The target is a YhcH/YjgK/YiaL family protein from Desulfovibrionaceae.

Target sequence: MIIDILKNASDYVALNPHFAKAFAFLNREDLADLEVGRHDVDGQNVYAVVAKGHGRKAEEALIETHDHYIDIQFVLRGTDSIGWKARHDLGPTIQASDPRSDVDFYEDPPTHWTDITPGMLGIYFPEDGHMPMISEGELHKVIVKVAMK

Starting nanobody, numbered sequentially like the target: ELQLVESGGGLVQAGGSLTVSCAASGRVFKYQPFGWSRQAPGKERELVAGITASGRTNYADSVKGRFTISRDNAKNTLYLQMNSLKPEDTAMYYCAAHLEYGLFARSLAFYDYWGQGTQVTVSG

Computed backbone of the complex, before any changes:
Amino acid sequence: MIIDILKNASDYVALNPHFAKAFAFLNREDLADLEVGRHDVDGQNVYAVVAKGHGRKAEEALIETHDHYIDIQFVLRGTDSIGWKARHDLGPTIQASDPRSDVDFYEDPPTHWTDITPGMLGIYFPEDGHMPMISEGELHKVIVKVAMK
Amino acid sequence: ELQLVESGGGLVQAGGSLTVSCAASGRVFKYQPFGWSRQAPGKERELVAGITASGRTNYADSVKGRFTISRDNAKNTLYLQMNSLKPEDTAMYYCAAHLEYGLFARSLAFYDYWGQGTQVTVSG
Repeated sequence: MIIDILKNASDYVALNPHFAKAFAFLNREDLADLEVGRHDVDGQNVYAVVAKGHGRKAEEALIETHDHYIDIQFVLRGTDSIGWKARHDLGPTIQASDPRSDVDFYEDPPTHWTDITPGMLGIYFPEDGHMPMISEGELHKVIVKVAMK
Repeated sequence: ELQLVESGGGLVQAGGSLTVSCAASGRVFKYQPFGWSRQAPGKERELVAGITASGRTNYADSVKGRFTISRDNAKNTLYLQMNSLKPEDTAMYYCAAHLEYGLFARSLAFYDYWGQGTQVTVSG
């Protein structure tokens, strides 16, 4: 897990061959004007999801993990309190994986919490169990999905 | 694996009421947002109603005040109560789910799965 500001994102480009394109997308001057939904960035290597809406309560959420994609969680407006627990310490998945998506869910409570505020990002790797979108207010955020290879 | 099965469609007179329902499988239902979309002949699919895991709702302007989306987490069932029906409401109605983000029910672009649909026909 990495927590930093977007202005420092270049320090992490060596960790994945696709991070440079992911961070370039987040630095677009029109980023805040992009439509809600999915945006192609680099084929299957990088795509982004623009989200707007009211956050959820922690008791209404599950920890999630991804096998094939890294999450870059970037906040434009509001505060996203993202829960975390090491995947190594997670119990069994709540149900069998659905092959139509790159996600598994767990009933484990988070052990740590991080507030992601405007201009901040969180990078969550496959070893990072995370519980995003915890907020009492409105959120505007971008999730960049980056292929592991 | 998530399965979505719609039911309760049919023929109804203008000004009448109808409830459609969507049965969902799996153990994550209470954590998911859901929506209802519709597609009339020759038209694009549109999101008519959405509901978050917490029960926050949103509606298309064309149905606001007439349609009510609700959920029963104990039965893994989503409902759309449709009142004051108009001939323009004639469409195939689909329930839809969003697995990965668990959050917002406001855009058709977030829905990953939907059922086969149930036909609603409003006469008169």

Every structure here, and every gain or loss in binding, is a computed estimate rather than a measurement.

Consider changing the binder's F to Y at position 104 and Y to D at position 113. Does that raise, lower or preserve binding? It lowers predicted binding sharply. In the starting design, our baseline, F104 lies against the target's A51 to H54 stretch and M133, while Y113 rests on the target's R100. The variant cannot be placed reliably. A new hydroxyl may fit poorly at 104, or aspartate at 113 may be repelled by the target's D98, but this step cannot separate the two.

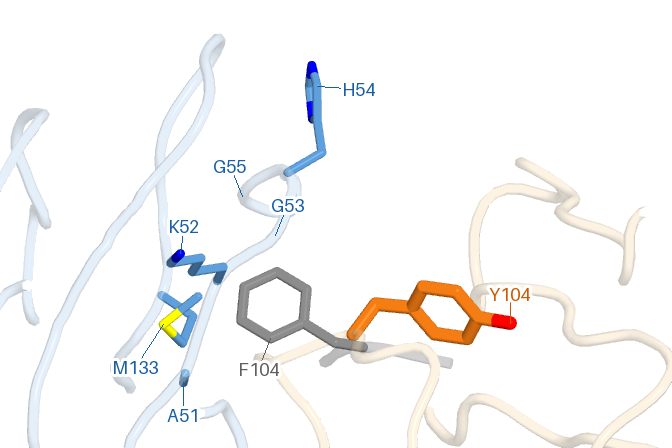
F to Y at position 104, with the old side chain in gray, the new one in orange, and target residues including A51, H54 and M133 in blue. Here and below, any dashes link polar atoms that lie close in one sampled model; only those that persist from model to model count as bonds in the text.

Changing R to S at position 27, Y to N at position 31 and R to K at position 56 would impair recognition: true or false? True, predicted recognition falls steeply. In the baseline, the binder's R27 forms a salt bridge with the target's E107, Y31 covers the target's E60, A61 and L62, and R56 hydrogen-bonds to the target's H54. No dependable model of the new complex emerges, perhaps because the shorter side chains give up several footholds at once.

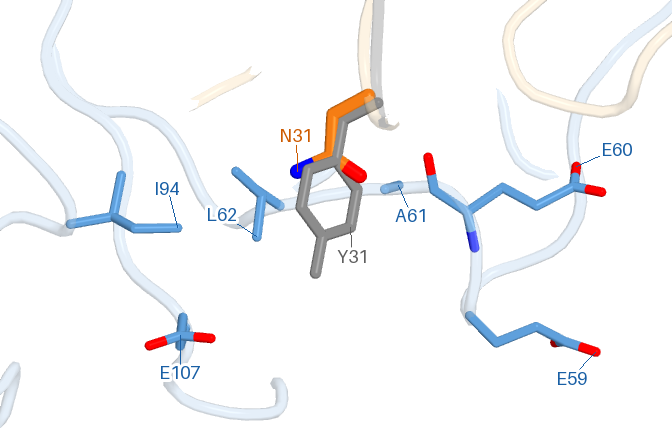
Y to N at position 31, overlaid on the earlier design's pose, near target residues E60, A61 and L62.

What do Y to H at position 31 and Y to S at position 101 do to affinity? They are predicted to lower it. H31 gains a hydrogen bond to the backbone of the target's E60 but lets go of A61. S101 exchanges contact with the target's V49 for contact with F105 and a hydrogen bond to E64, and the binder's E100 slips off the target's H66. The new polar bonds apparently do not repay the loss of the broad tyrosine rings.

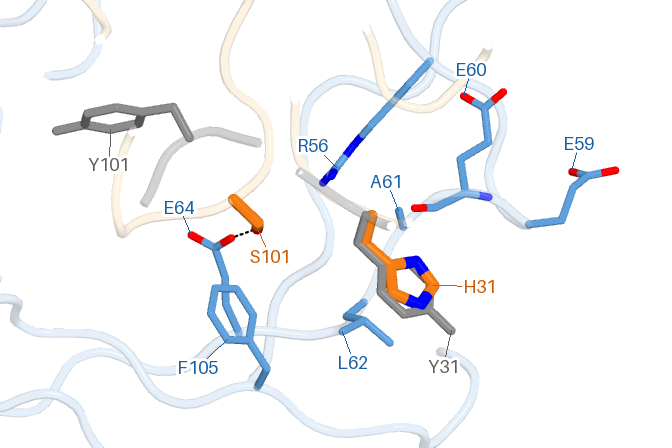
Y to H at position 31 and Y to S at position 101, with target residues including E60, L62, E64 and F105.

Can we tell whether S to G at position 54, L to I at position 103 and F to L at position 110 damage the interface? They are expected to benefit binding, and all three enter the baseline. I103 keeps its predecessor's contact with the target's M133 and adds the target's R56. L110 holds the target's V36 but gives up V49 and A51, while position 54 only grazes the target's E60 either way. The binder's E100 again leaves the target's H66. Isoleucine's shape may suit its spot better, though these mixed contacts do not fully explain the gain.

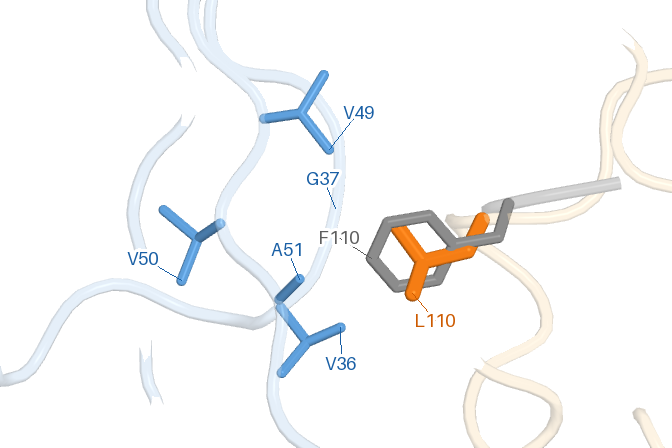
F to L at position 110, beside target residues V36, V49 and A51.

Do Y to R at position 31 and G to Q at position 102 reduce binding? Yes, the predicted drop is large. R31 makes a salt bridge with the target's E107 and a hydrogen bond to the backbone of A61. Q102 hydrogen-bonds to the target's R56, which glycine only brushes. These contacts look favorable and do not account for the result. Pinning down long polar side chains may be costly, or the loop may need glycine's flexibility.

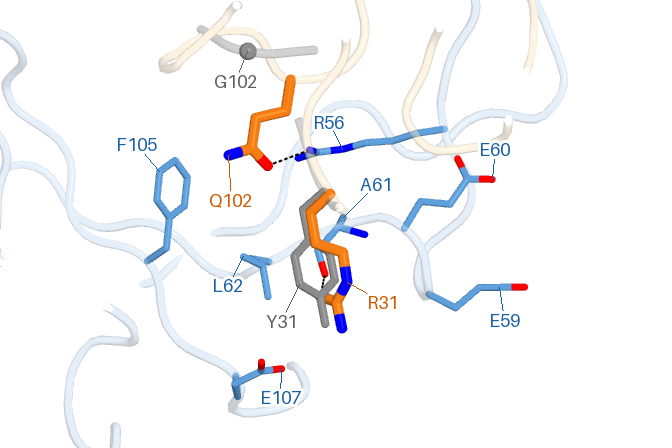
Y to R at position 31 and G to Q at position 102, with target residues including R56, A61 and E107.

Take V to S at position 28, Y to E at position 101 and L to T at position 110. Does binding rise, fall or hold? It is predicted to fall a long way, and the binder finds no convincing placement. In the baseline, V28 sits among the target's I94, Q95 and F105, Y101 meets the target's V49, and L110 meets the target's V36. Each change puts a more polar group at a largely hydrophobic contact, which probably makes it less rewarding to bury.

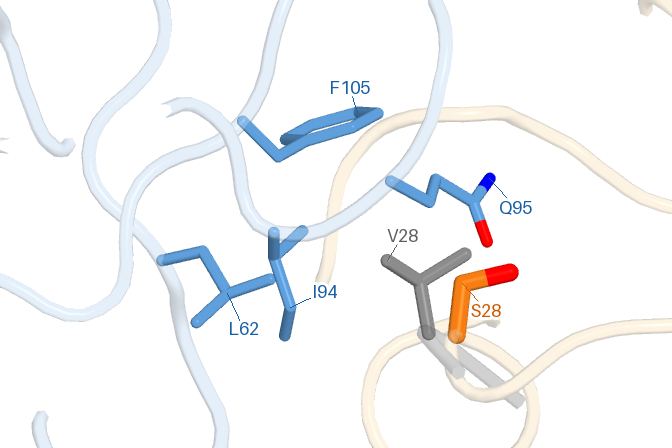
V to S at position 28, overlaid on the earlier design's pose, among target residues L62, I94, Q95 and F105.

What happens to affinity with F to L at position 34 and F to S at position 104? Computed affinity rises, and both changes join the baseline. Position 34 has no lasting contact with the target before or after. S104 gives up the ring's contacts with the target's A51, G53 and M133 and only skims K52. Meanwhile the binder's E100 regains the target's H66, though it also nears the acidic E64 and D71. The contacts offer no clear cause, but the ring at 104 appears dispensable.

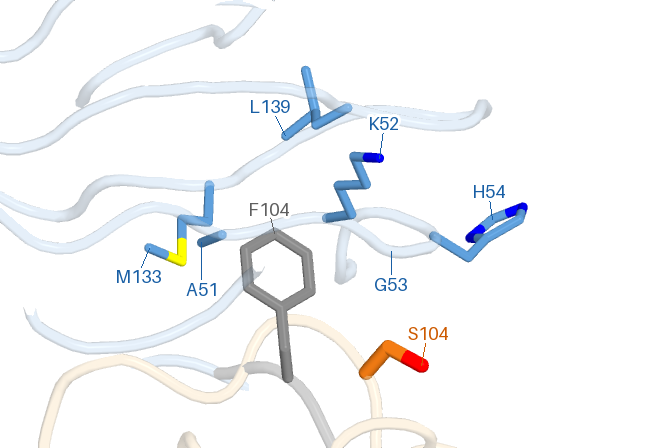
F to S at position 104, near target residues A51, K52, G53 and M133.

Would E to M at position 100 and Y to A at position 101 damage the interface? Yes, modelled binding suffers badly. The binder's E100 leans on the target's H66 and forms a salt bridge with K145, which uncharged methionine hardly reaches. Y101 lies against the target's V49 and I143, whereas alanine makes only glancing contacts elsewhere. Losing a charge pair and a hydrophobic contact together is a plausible cause.

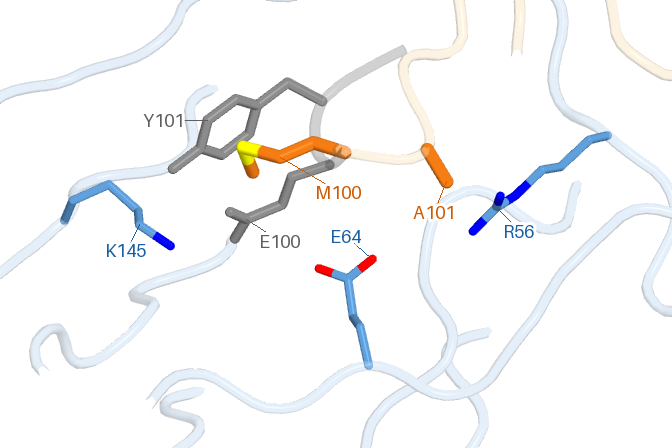
E to M at position 100 and Y to A at position 101, with the old binder overlaid on the new pose, near target residues R56, E64 and K145.

Do Y to M at position 31 and E to Q at position 100 weaken binding? Yes, by a wide margin in the prediction. M31 keeps the target's E60 and L62 but loses A61. Q100 touches the target's V103 in place of H66 and K145, and the binder's R27, V28 and L99 also shed contacts. Glutamine is nearly glutamate's shape without its charge, so the salt bridge may matter, although the change at 31 could share the blame.

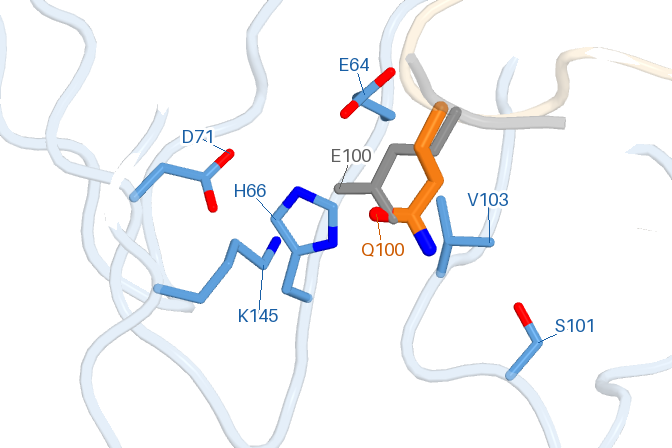
E to Q at position 100, with target residues including H66, V103 and K145.

Consider V to I at position 28 and S to D at position 104. Do they raise, lower or preserve binding? They raise predicted binding, and the baseline takes on both. I28 retains the target's I94, Q95 and F105, and with its extra carbon also reaches L62. Where serine makes little contact, D104 settles against the target's G53 and H54 and hydrogen-bonds to the H54 backbone. A better-filled hydrophobic patch and a new polar anchor may both help, despite aspartate's closeness to the target's negative E138.

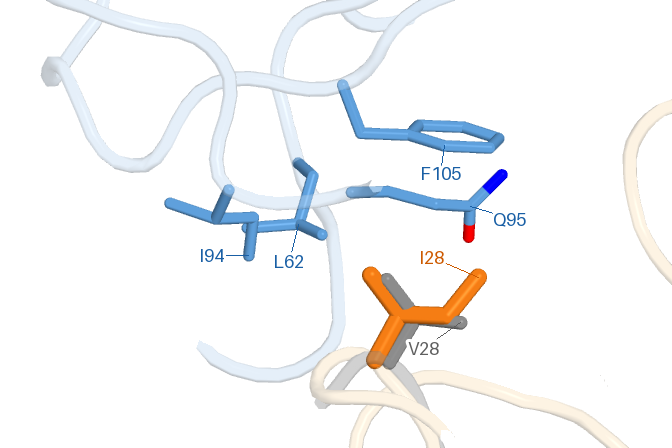
V to I at position 28, among target residues L62, I94, Q95 and F105.

Changing S to G at position 107 and Y to W at position 113 would impair recognition: true or false? True, the computed loss is severe. S107 only brushes the target's V36 and K52, and glycine makes no steady contact. Y113 fits against the target's D98 and R100, while tryptophan merely grazes D98. The binder's I28 and L99 lose hydrophobic contacts too, suggesting that the bulkier ring or a looser loop shifts the wider fit.

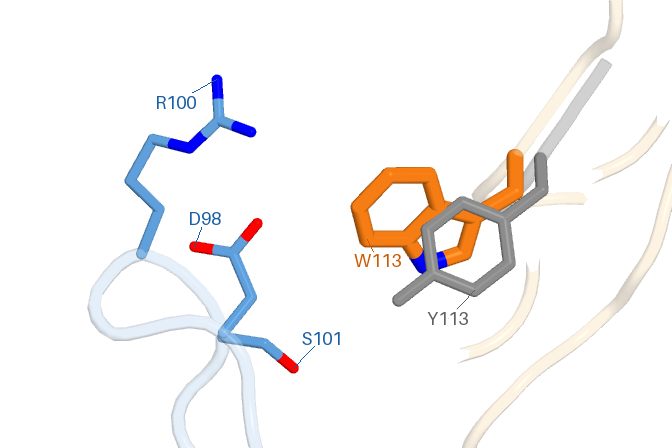
Y to W at position 113, beside target residues D98, R100 and S101.

What do R to A at position 56 and D to L at position 104 do to affinity? They greatly lower the predicted affinity. The binder's R56 hydrogen-bonds to the target's H54 and the backbone of G55, and alanine keeps neither bond. Leucine's side chain cannot replace D104's bond to the target's H54 backbone and only skims that region. Some contacts appear around binder positions 27 to 31, but they seem a poor trade for this polar grip.

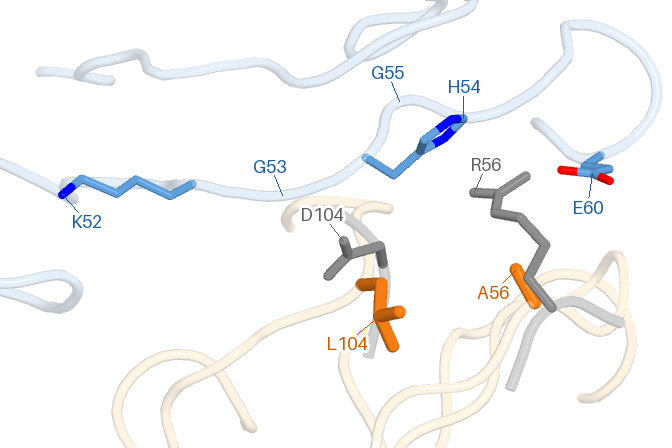
R to A at position 56 and D to L at position 104, with target residues including G53, H54 and G55.

Can we say whether Y to R at position 31 and Y to P at position 113 harm the interface? Binding is expected to suffer heavily, and the variant has no trustworthy pose. The baseline's tyrosines rest on separate target patches, E60 to L62 for Y31 and D98 and R100 for Y113. Removing both rings probably loosens both sites, and proline may also distort the binder's backbone.

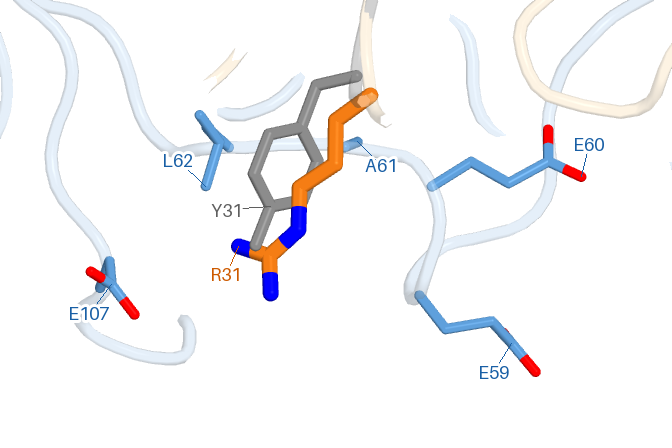
Y to R at position 31, near target residues E60, A61, L62 and E107.

Do E to I at position 100 and D to S at position 104 reduce binding? Yes, predicted binding declines. Isoleucine loses glutamate's hold on the target's H66 and K145, and serine loses aspartate's bond to the target's H54 backbone. The changes also remove negative charges from near the target's E64, D71 and E138, but any relief from repulsion seems worth less than the bonds given up.

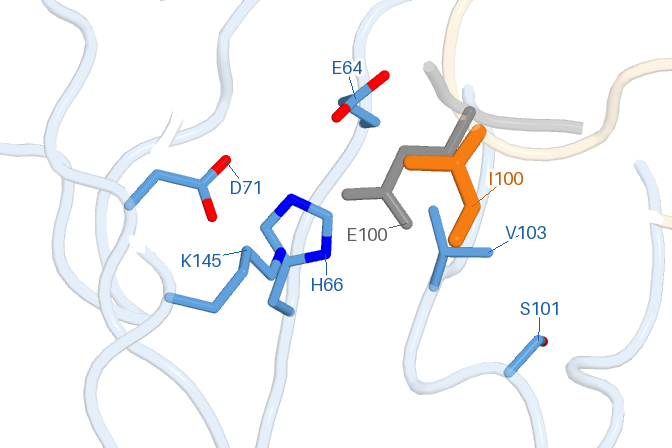
E to I at position 100, with target residues including E64, H66, D71 and K145.

Take L to S at position 99 and Y to I at position 101. Does binding rise, fall or hold? It falls in the prediction. L99 nestles against the target's V103 and F105, while small, polar serine scarcely reaches F105. I101 keeps the target's V49 but loses tyrosine's contact with K145 and its hydrogen bond to Y47. Reduced hydrophobic burial at 99 and the missing ring and hydroxyl at 101 could each contribute.

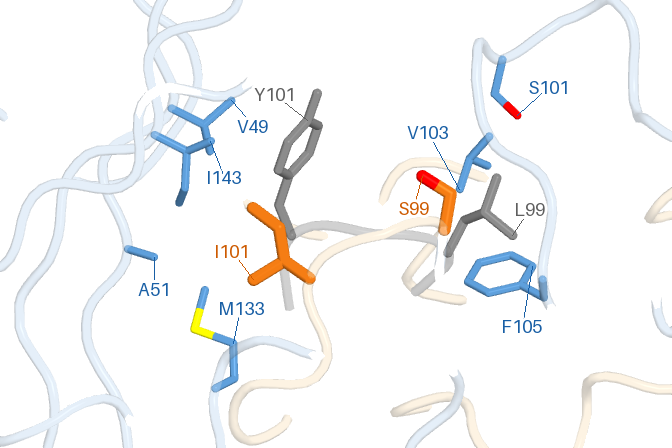
L to S at position 99 and Y to I at position 101, with target residues including V49, V103 and F105.

Changing Y to H at position 31 and G to K at position 54 would impair recognition: true or false? True, modelled recognition is much poorer. K54 reaches the target's E60, which glycine only grazes, but forms no salt bridge. H31 keeps the target's L62 while losing E60 and A61, and the binder's I28, A53 and R56 also give up contacts. Lysine may crowd its neighbors, and the smaller ring may cover its patch less well.

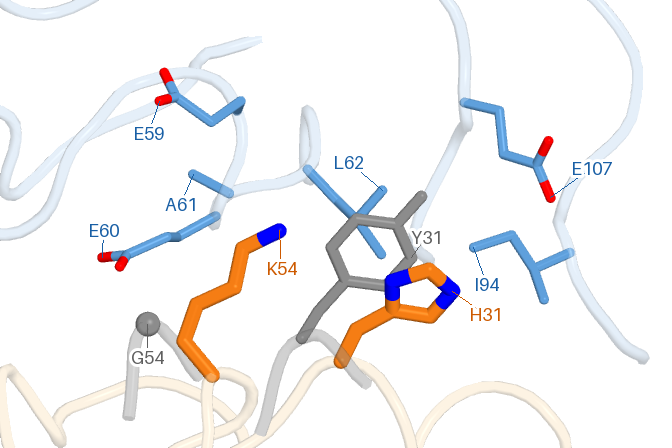
Y to H at position 31 and G to K at position 54, near target residues E60, A61 and L62.

The best design overall is the standing baseline, which is predicted to bind far better than the start and has a confidently modelled interface. Its new residues are I28, L34, G54, I103, D104 and L110.

Final sequence: ELQLVESGGGLVQAGGSLTVSCAASGRIFKYQPLGWSRQAPGKERELVAGITAGGRTNYADSVKGRFTISRDNAKNTLYLQMNSLKPEDTAMYYCAAHLEYGIDARSLALYDYWGQGTQVTVSG

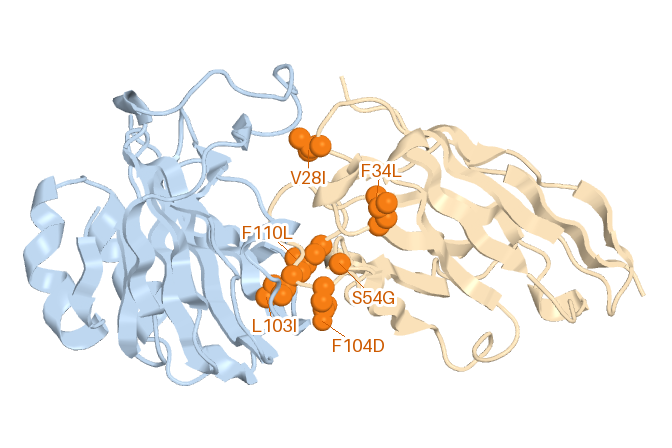
The whole final complex, with the target in pale blue, the binder in pale orange and the side chains that differ from the start as orange spheres.

What does this target want from a binder? Every step combines changes, so preferences at single positions are inferences. The predictions favor medium-sized hydrophobic side chains on its nonpolar patches: I28 against the target's L62, I94 and F105, L99 against its V103 and F105, I103 against its A51 to H54 stretch and M133, and L110 against its V36 and A51. They also favor keeping the binder's tyrosines, with Y31 over the target's E60 to L62, Y101 by its Y47, V49 and K145, and Y113 by its D98 and R100.

Among polar contacts, the predictions favor the binder's E100 paired with the target's K145, and the binder's R56 and D104 hydrogen-bonded around the target's H54. The binder's R106 also pairs with the target's E138 in the final model, though no step tests it. They argue against making the hydrophobic anchors polar, replacing those tyrosines, or removing the charge at 100 just because acids lie nearby. Long side chains in place of the binder's G54 and G102 also appear only in designs predicted to bind worse, even though they add contacts.